# A helical minibinder against a phage tail assembly chaperone

A phenylalanine in a loop, flanked in the sequence by glycine and valine, marked this site on a phage tail assembly chaperone from an unclassified Psychrobacillus. The site also included glutamate-bearing helices and a short, lysine-rich strand. The starting binder had 77 residues in three helices.

Target sequence, possibly one domain of the protein: MNLLKKLLSTDLNVTKQVYIKRLDAVLTVKGITSSEFEEIQERATYYQGKGNKKTKKFEALQASHMTIAKCLIEPNLNNKEVLDAKSVEEGWQAVSKLFLPGEQELLETAIGECSGFVDGEVNTEEGVEEIKN

Starting binder: MSIEERINELLEEAAEIGSEKGNVKSPEEFDELRRKKRRIKEEILSLVEQVPSDDKSKLAFIRFKVYQIDYFLRGLD

Co-folded model of the target and the binder:
Amino acid sequence: MNLLKKLLSTDLNVTKQVYIKRLDAVLTVKGITSSEFEEIQERATYYQGKGNKKTKKFEALQASHMTIAKCLIEPNLNNKEVLDAKSVEEGWQAVSKLFLPGEQELLETAIGECSGFVDGEVNTEEGVEEIKN
Amino acid sequence: MSIEERINELLEEAAEIGSEKGNVKSPEEFDELRRKKRRIKEEILSLVEQVPSDDKSKLAFIRFKVYQIDYFLRGLD
Repeated sequence: MNLLKKLLSTDLNVTKQVYIKRLDAVLTVKGITSSEFEEIQERATYYQGKGNKKTKKFEALQASHMTIAKCLIEPNLNNKEVLDAKSVEEGWQAVSKLFLPGEQELLETAIGECSGFVDGEVNTEEGVEEIKN
Repeated sequence: MSIEERINELLEEAAEIGSEKGNVKSPEEFDELRRKKRRIKEEILSLVEQVPSDDKSKLAFIRFKVYQIDYFLRGLD
């Protein structure tokens, strides 16, 4: 297998399941891509102030919610049913209305695991054997 | 305060530094931001030391947050 050919043919789709006890439900998240990350960072950054100098303010909680909404595959929060039920325009605005803070942290942790921030290996639900070393 | 809450506070501080570096008017102001970056990075190391090395999930969360912090602190070598 040519390494370059493997890189060109392998997508970035890594997923992980997350169990939320309060819901007795299993949710599925994917990792975040660099382009998705940059878009979220840009959208969660606001210009403040007046005149020629622009002061940027980053809304960290908004970015966290946008990350969760972007990476949640099941359920998809940008579904019209969700938007209507929670009276929001985008799925990220529903995150605080659907999940407790600890659950949001659990989801974000799983997203980080799927995004390549795990030391050595990406843990997926599809047959990754847990290896103690 | 939990390690996670503290990391998120450092992320907000990093974002403020990222904004301020665009408004720097002097080498002295730039050096002040570099000192703030150094303090943030040193605090992150201290927080990471509190996490068991085999807690891969918590380390992944922190590394993801540090990735975000580093995005804001870029250019402050």

All structures and binding outcomes here were computed, and none was measured. In each round, a script introduced substitutions into the baseline, the best design up to that point.

## Round 1: E4D, L11M and A15F

Introduced into the starting design, these helix 1 substitutions produced no net change in predicted binding. D4, like E4, lay near the like-charged target E105, and M11 kept leucine's contact with target F58. F15 reached beyond F58 to target T45, K56 and K57, but the binder shifted and its S19 lost a hydrogen bond to the K56 backbone. Gains and losses may have canceled, and the baseline stood.

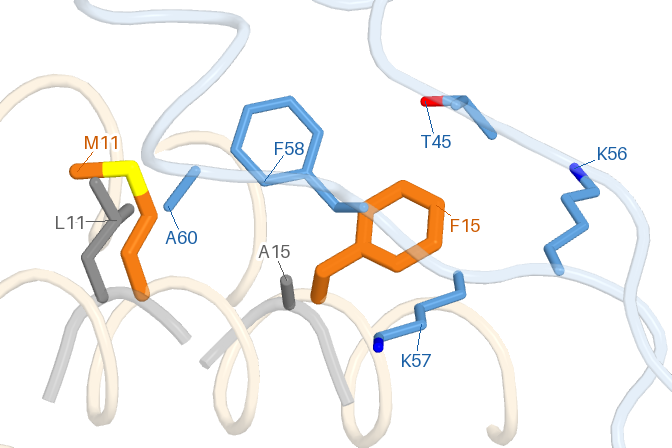
A15F and L11M beside target T45, K56, K57, F58 and A60, with old side chains gray, new ones orange and target residues blue. Throughout, dashed lines are the polar contacts of just the one model drawn; the discussion ignores those that don't recur across predictions.

## Round 2: R63M and F64N

Of the baseline and the R63M/F64N variant, the better predicted binder was the baseline. In helix 3, R63 had hydrogen-bonded to the backbone of target F117, while F64 lay against target I32, T67, G112 and F117. The variant could not be placed reliably. Methionine lacks arginine's hydrogen-bond donors, and asparagine is a small, polar substitute for a phenyl ring, so either could have been responsible.

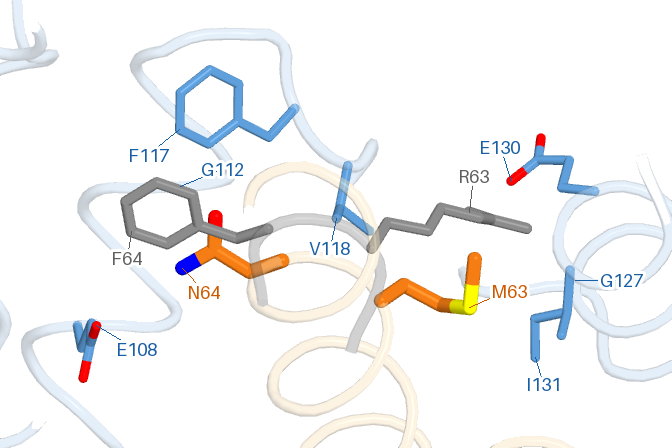
F64N and R63M near target E108, G112, F117 and V118.

## Round 3: Y67Q and F72L

What this helix 3 pair did to predicted binding was reduce it, and it was dropped. Q67 still touched target F37 and F117, and L72 still touched target F58. With the partners unchanged, the likely cost was the broad, flat surface that the rings had offered these phenylalanines.

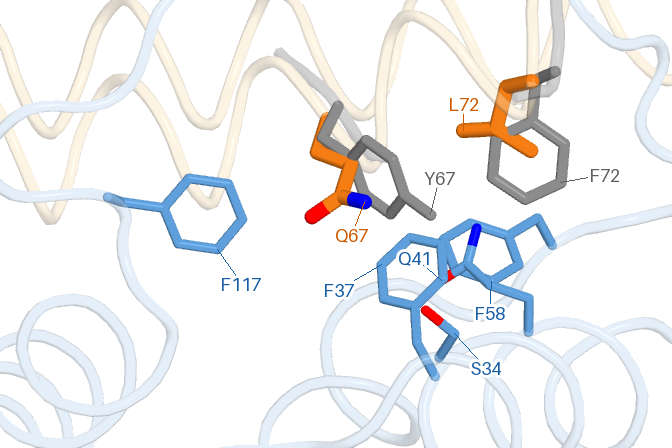
Y67Q and F72L with target F37, F58 and F117.

## Round 4: G22E and Y67W

Together, G22E and Y67W produced a gain in predicted binding, and the variant became the baseline. In helix 1, where glycine had made no lasting contact, E22 formed a salt bridge with target K56. The larger ring of W67 kept target F37 and F117 and also reached S34, while binder Y71 gained a hydrogen bond to target Q41. Both charge pairing and wider aromatic coverage plausibly helped.

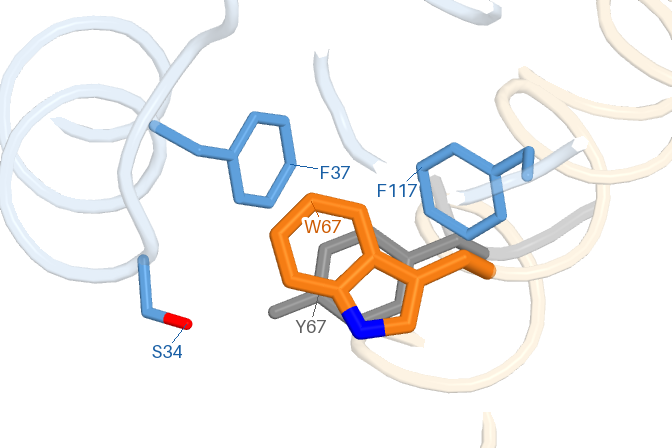
Y67W beside target S34, F37 and F117.

## Round 5: K65A and Q68I

Between the baseline and the K65A/Q68I variant, the prediction favored the baseline by a wide margin. In helix 3, K65 had formed a salt bridge with target E108, and Q68 had rested against target F37. No dependable bound arrangement emerged for the variant. Alanine removed the positive charge, and branched isoleucine may have fitted poorly where a flexible amide had been.

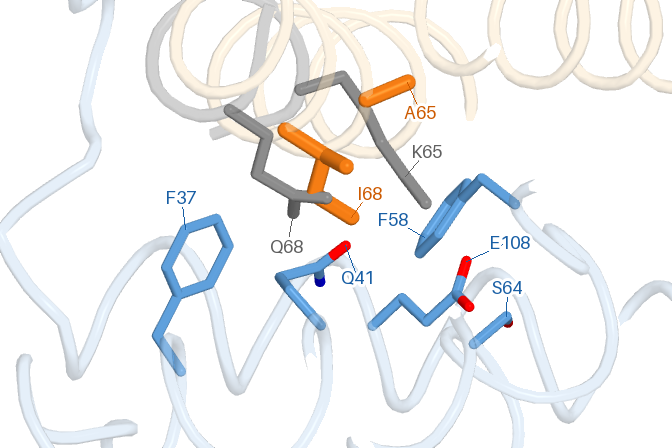
Q68I and K65A near target F37, Q41, F58, S64 and E108.

## Round 6: F61R and Y71L

The effect of this helix 3 pair was a sharp reduction in predicted binding. F61 had covered target E108 and T109, while Y71 had met target F37 and hydrogen-bonded to Q41. The variant's position on the target was uncertain. Arginine might seem suited to nearby glutamates, but any attraction apparently failed to offset the loss of both rings and the tyrosine hydroxyl.

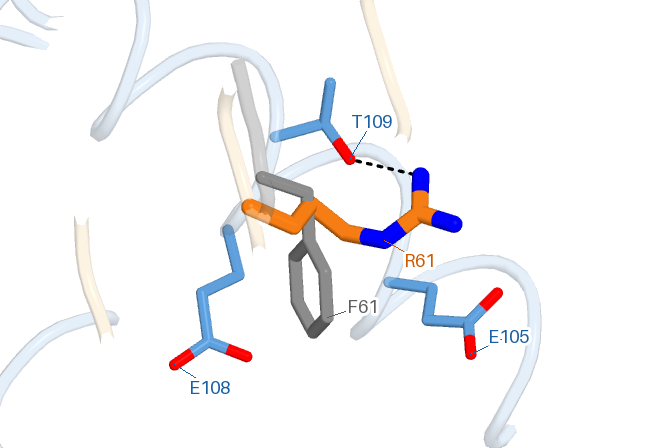
F61R beside target E105, E108 and T109.

## Round 7: A15G and A60I

Introduced into the baseline, A15G and A60I produced a large gain in predicted binding and were carried forward. In helix 3, I60 kept alanine's contacts with target E113, F117 and V118 and added T109 and G112, suggesting that it filled spare room. G15 only grazed target F58, but the smaller residue may have let helix 1 settle, since binder E12 now hydrogen-bonded to the backbone of target A60. The gain came despite the loss of binder S57's hydrogen bond to target E113.

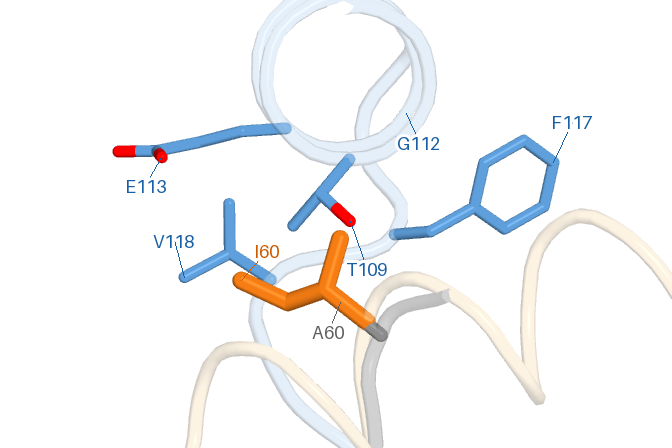
A60I among target T109, G112, E113, F117 and V118.

## Round 8: E12W, K41N and F61N

Of the baseline and this triple variant, the baseline was by far the better predicted binder. E12 had paired with target K57 and bonded to the target A60 backbone, K41 in helix 2 had touched target T124, and F61 had lain across target E105 and E108. The variant found no convincing placement. Bulk at position 12 or the missing ring at 61 could explain this, though neither was tested alone.

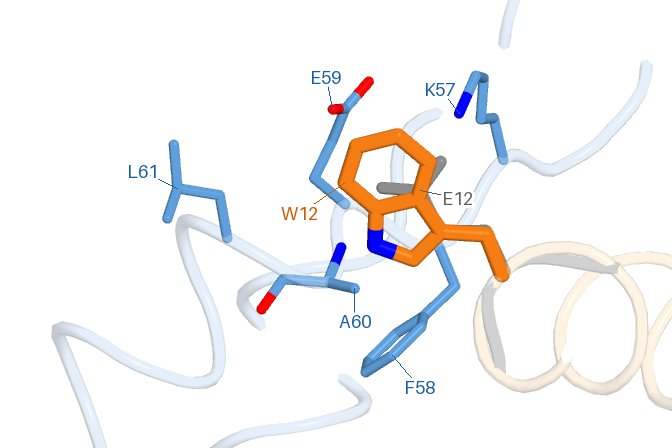
E12W, with the variant laid onto the earlier design's pose, near target K57, F58, E59 and A60.

## Round 9: E12Q, E16N and N23D

What these helix 1 substitutions did to predicted binding was improve it, making the variant the new baseline. E12 had bridged to target K57 but also sat near the negative target E59. Neutral Q12 gave up both interactions and hydrogen-bonded to the backbones of target F58 and A60, as an amide, both donor and acceptor, is well suited to do. N16 only brushed target K57 and F58, and D23 made no regular contact, so Q12 was the likeliest contributor.

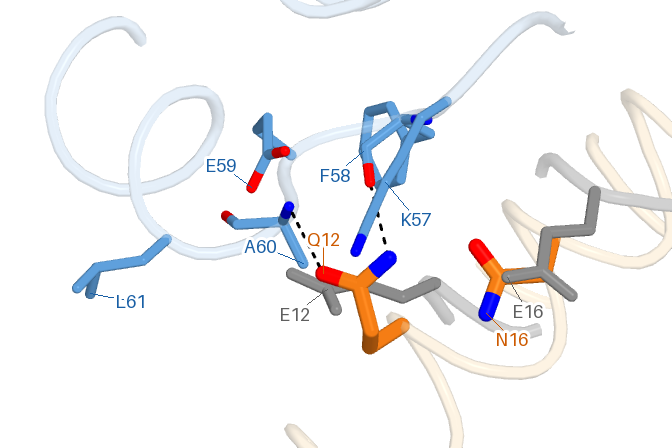
E12Q and E16N alongside target K57, F58, E59 and A60.

## Round 10: E4R and Q12M

Added to the baseline, E4R and Q12M produced a large loss in predicted binding. R4 removed the like-charge pairing with target E105 but formed no salt bridge. M12, lacking an amide, lost the backbone hydrogen bonds to target F58 and A60 and scarcely met either residue. That probably mattered more, even though binder N16 picked up a bond to the F58 backbone. The baseline was kept.

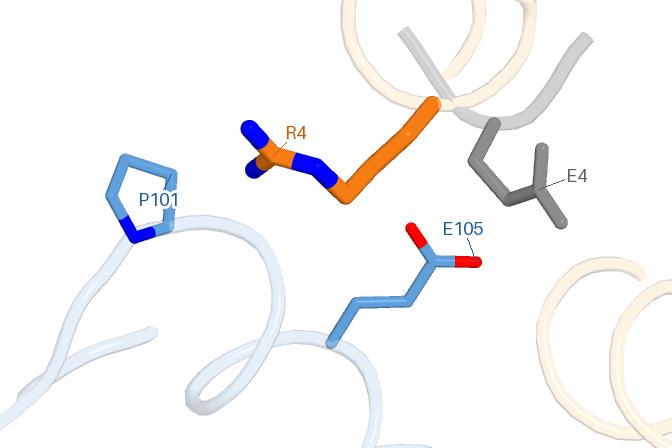
E4R beside target P101 and E105.

## Round 11: L11I, L45I and F64Y

Of the baseline and this variant, the baseline was predicted to bind better. Positions 11 and 45 made only glancing contacts before and after. F64 had nestled among target I32, T67, I111, G112 and F117, whereas Y64 kept only G112 and F117. The added hydroxyl probably suited this largely nonpolar pocket poorly.

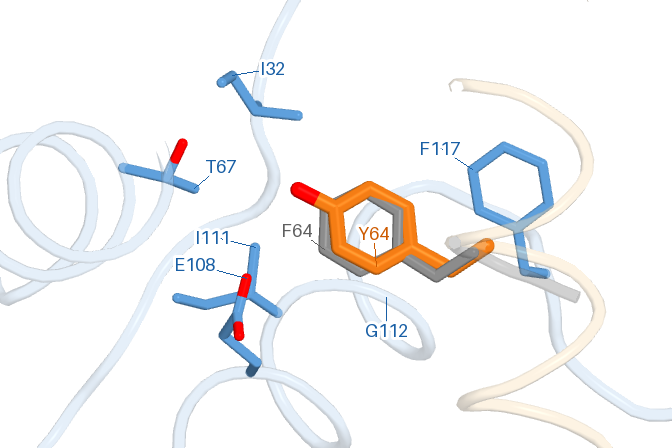
F64Y among target I32, T67, I111, G112 and F117.

## Round 12: E4K, L45I and I60V

These substitutions did essentially nothing to predicted binding, and the baseline stood. Although the binder shifted, V60 retained all of isoleucine's target partners, suggesting that a slightly smaller branched side chain could serve. K4 touched target E105 without a salt bridge, and I45 met target K132, with no evident net benefit.

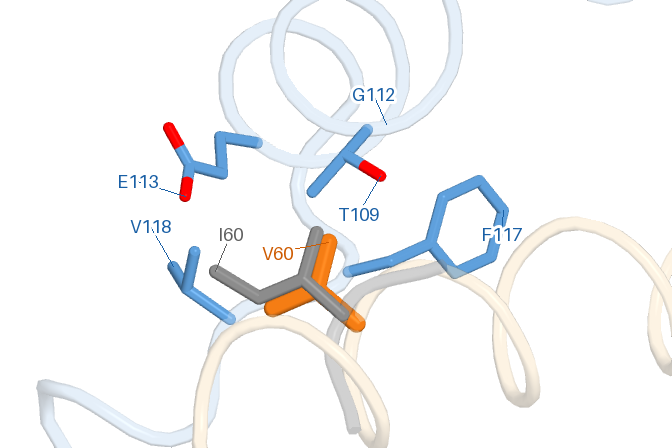
I60V among target T109, G112, E113, F117 and V118.

## Round 13: S57T, I60R and W67Y

Introduced together, these helix 3 substitutions produced a large loss in predicted binding and were discarded. R60 formed salt bridges with target E113 and D119 but abandoned T109, G112, F117 and V118. Y67 still met target F37 and F117, and T57, like serine, only skimmed target T109. The binder shifted, and its Y71 lost the hydrogen bond to target Q41. Charge pairing seemed a poor exchange for close packing, though the smaller ring at 67 may have contributed.

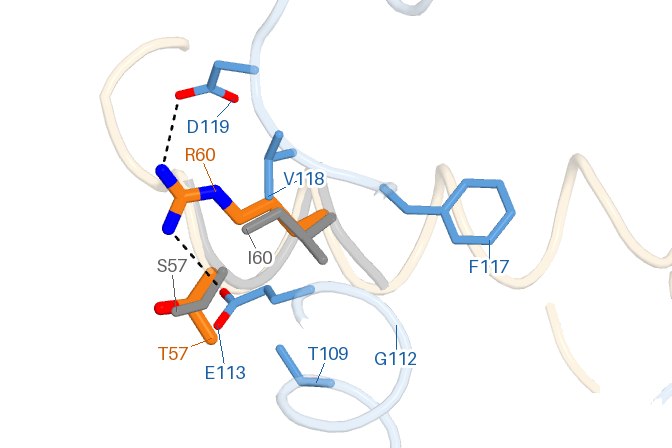
I60R and S57T near target T109, E113, F117, V118 and D119.

## Round 14: L45A and S53P

Of the baseline and the L45A/S53P variant, neither was the better predicted binder, so the baseline remained. L45 had only grazed target I131, and A45 met target T124 instead. Loop position 53 stayed clear of the target. Helix 2 gained contacts with target N123, T124 and E126, but these apparently added little.

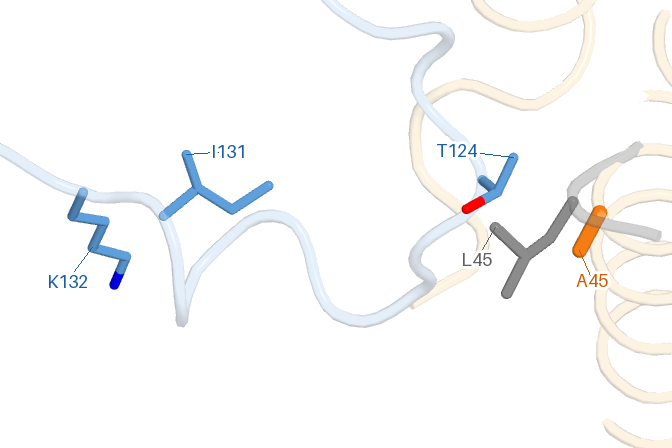
L45A near target T124, I131 and K132.

## Round 15: K41I, I44V and L45P

What these helix 2 substitutions did to predicted binding was reduce it, and they were not kept. Positions 41 and 44 had no lasting target contact before or after, and P45 lost only a faint touch on target I131. Such changes hardly explained the result. Proline may have disturbed the helix, consistent with a shift in the binder's position.

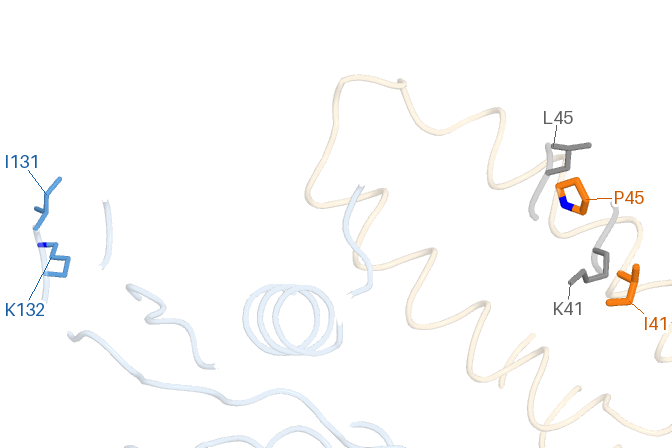
K41I and L45P with target I131 and K132.

## Round 16: L45N and I60F

Placed in the baseline, L45N and I60F produced a large loss in predicted binding and were set aside. N45 made no persistent target contact. F60 kept target E113, F117 and V118 and reached D119, but lost T109 and G112, while binder F64 lost target T67. The ring was probably too bulky for the space isoleucine had filled, though polar N45 could also have unsettled the binder.

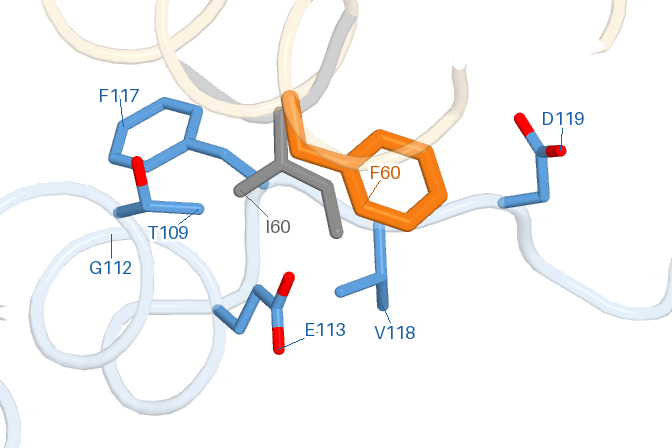
I60F among target T109, G112, E113, F117, V118 and D119.

## Round 17: E4R and S19D

Between the baseline and the E4R/S19D variant, the better predicted binder was the baseline. R4 and binder K58 both formed salt bridges with target E105. D19 kept serine's contact with target K56 and added a hydrogen bond to the target F58 backbone. Binder E22 no longer packed against K56, but otherwise the contacts looked favorable and left the decline unexplained.

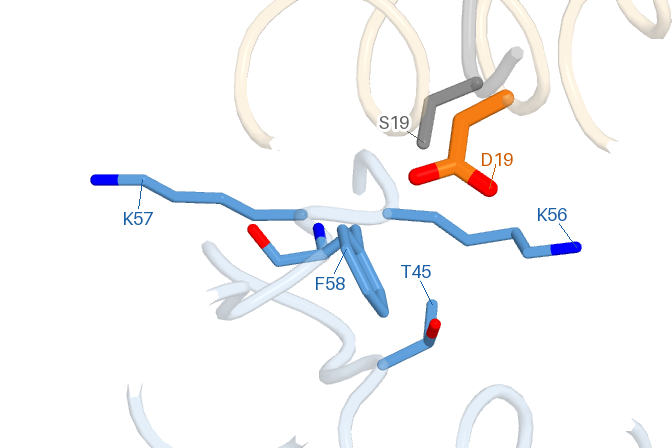
S19D beside target T45, K56, K57 and F58.

## The resulting design

The best design was that of round 9, carrying E12Q, A15G, E16N, G22E, N23D, A60I and Y67W. It was predicted to bind far better than the start, with a confidently modeled interface.

Final binder: MSIEERINELLQEAGNIGSEKEDVKSPEEFDELRRKKRRIKEEILSLVEQVPSDDKSKLIFIRFKVWQIDYFLRGLD

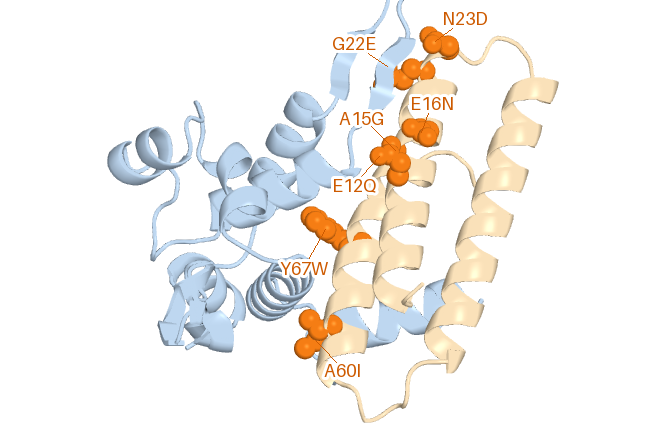
The final complex, with the target pale blue, the binder pale orange and side chains that differ from the start as orange spheres.

## What the target wants from a binder

Since substitutions always came in groups, preferences at single positions remained inferences. The predictions favored an interface carried by helix 3, with a branched, nonpolar isoleucine or valine at 60, phenylalanine at 64 and tryptophan at 67, all gathered around target F117. The favored designs also retained binder F61 against target E105 and E108, K65 paired with E108, R63 beside F117, and Q68, Y71 and F72 along target F37, Q41 and F58.

On helix 1, the predictions favored polar recognition of the target strand region: glutamine at 12 for backbone hydrogen bonds and glutamate at 22 for target K56, accompanied by glycine at 15. They disfavored arginine or phenylalanine at 60, polar groups at 64, tryptophan or methionine at 12, proline in helix 2, and removing the aromatic rings of helix 3. Reversing the charge at position 4 brought no predicted benefit, and new salt bridges did not make up for lost packing.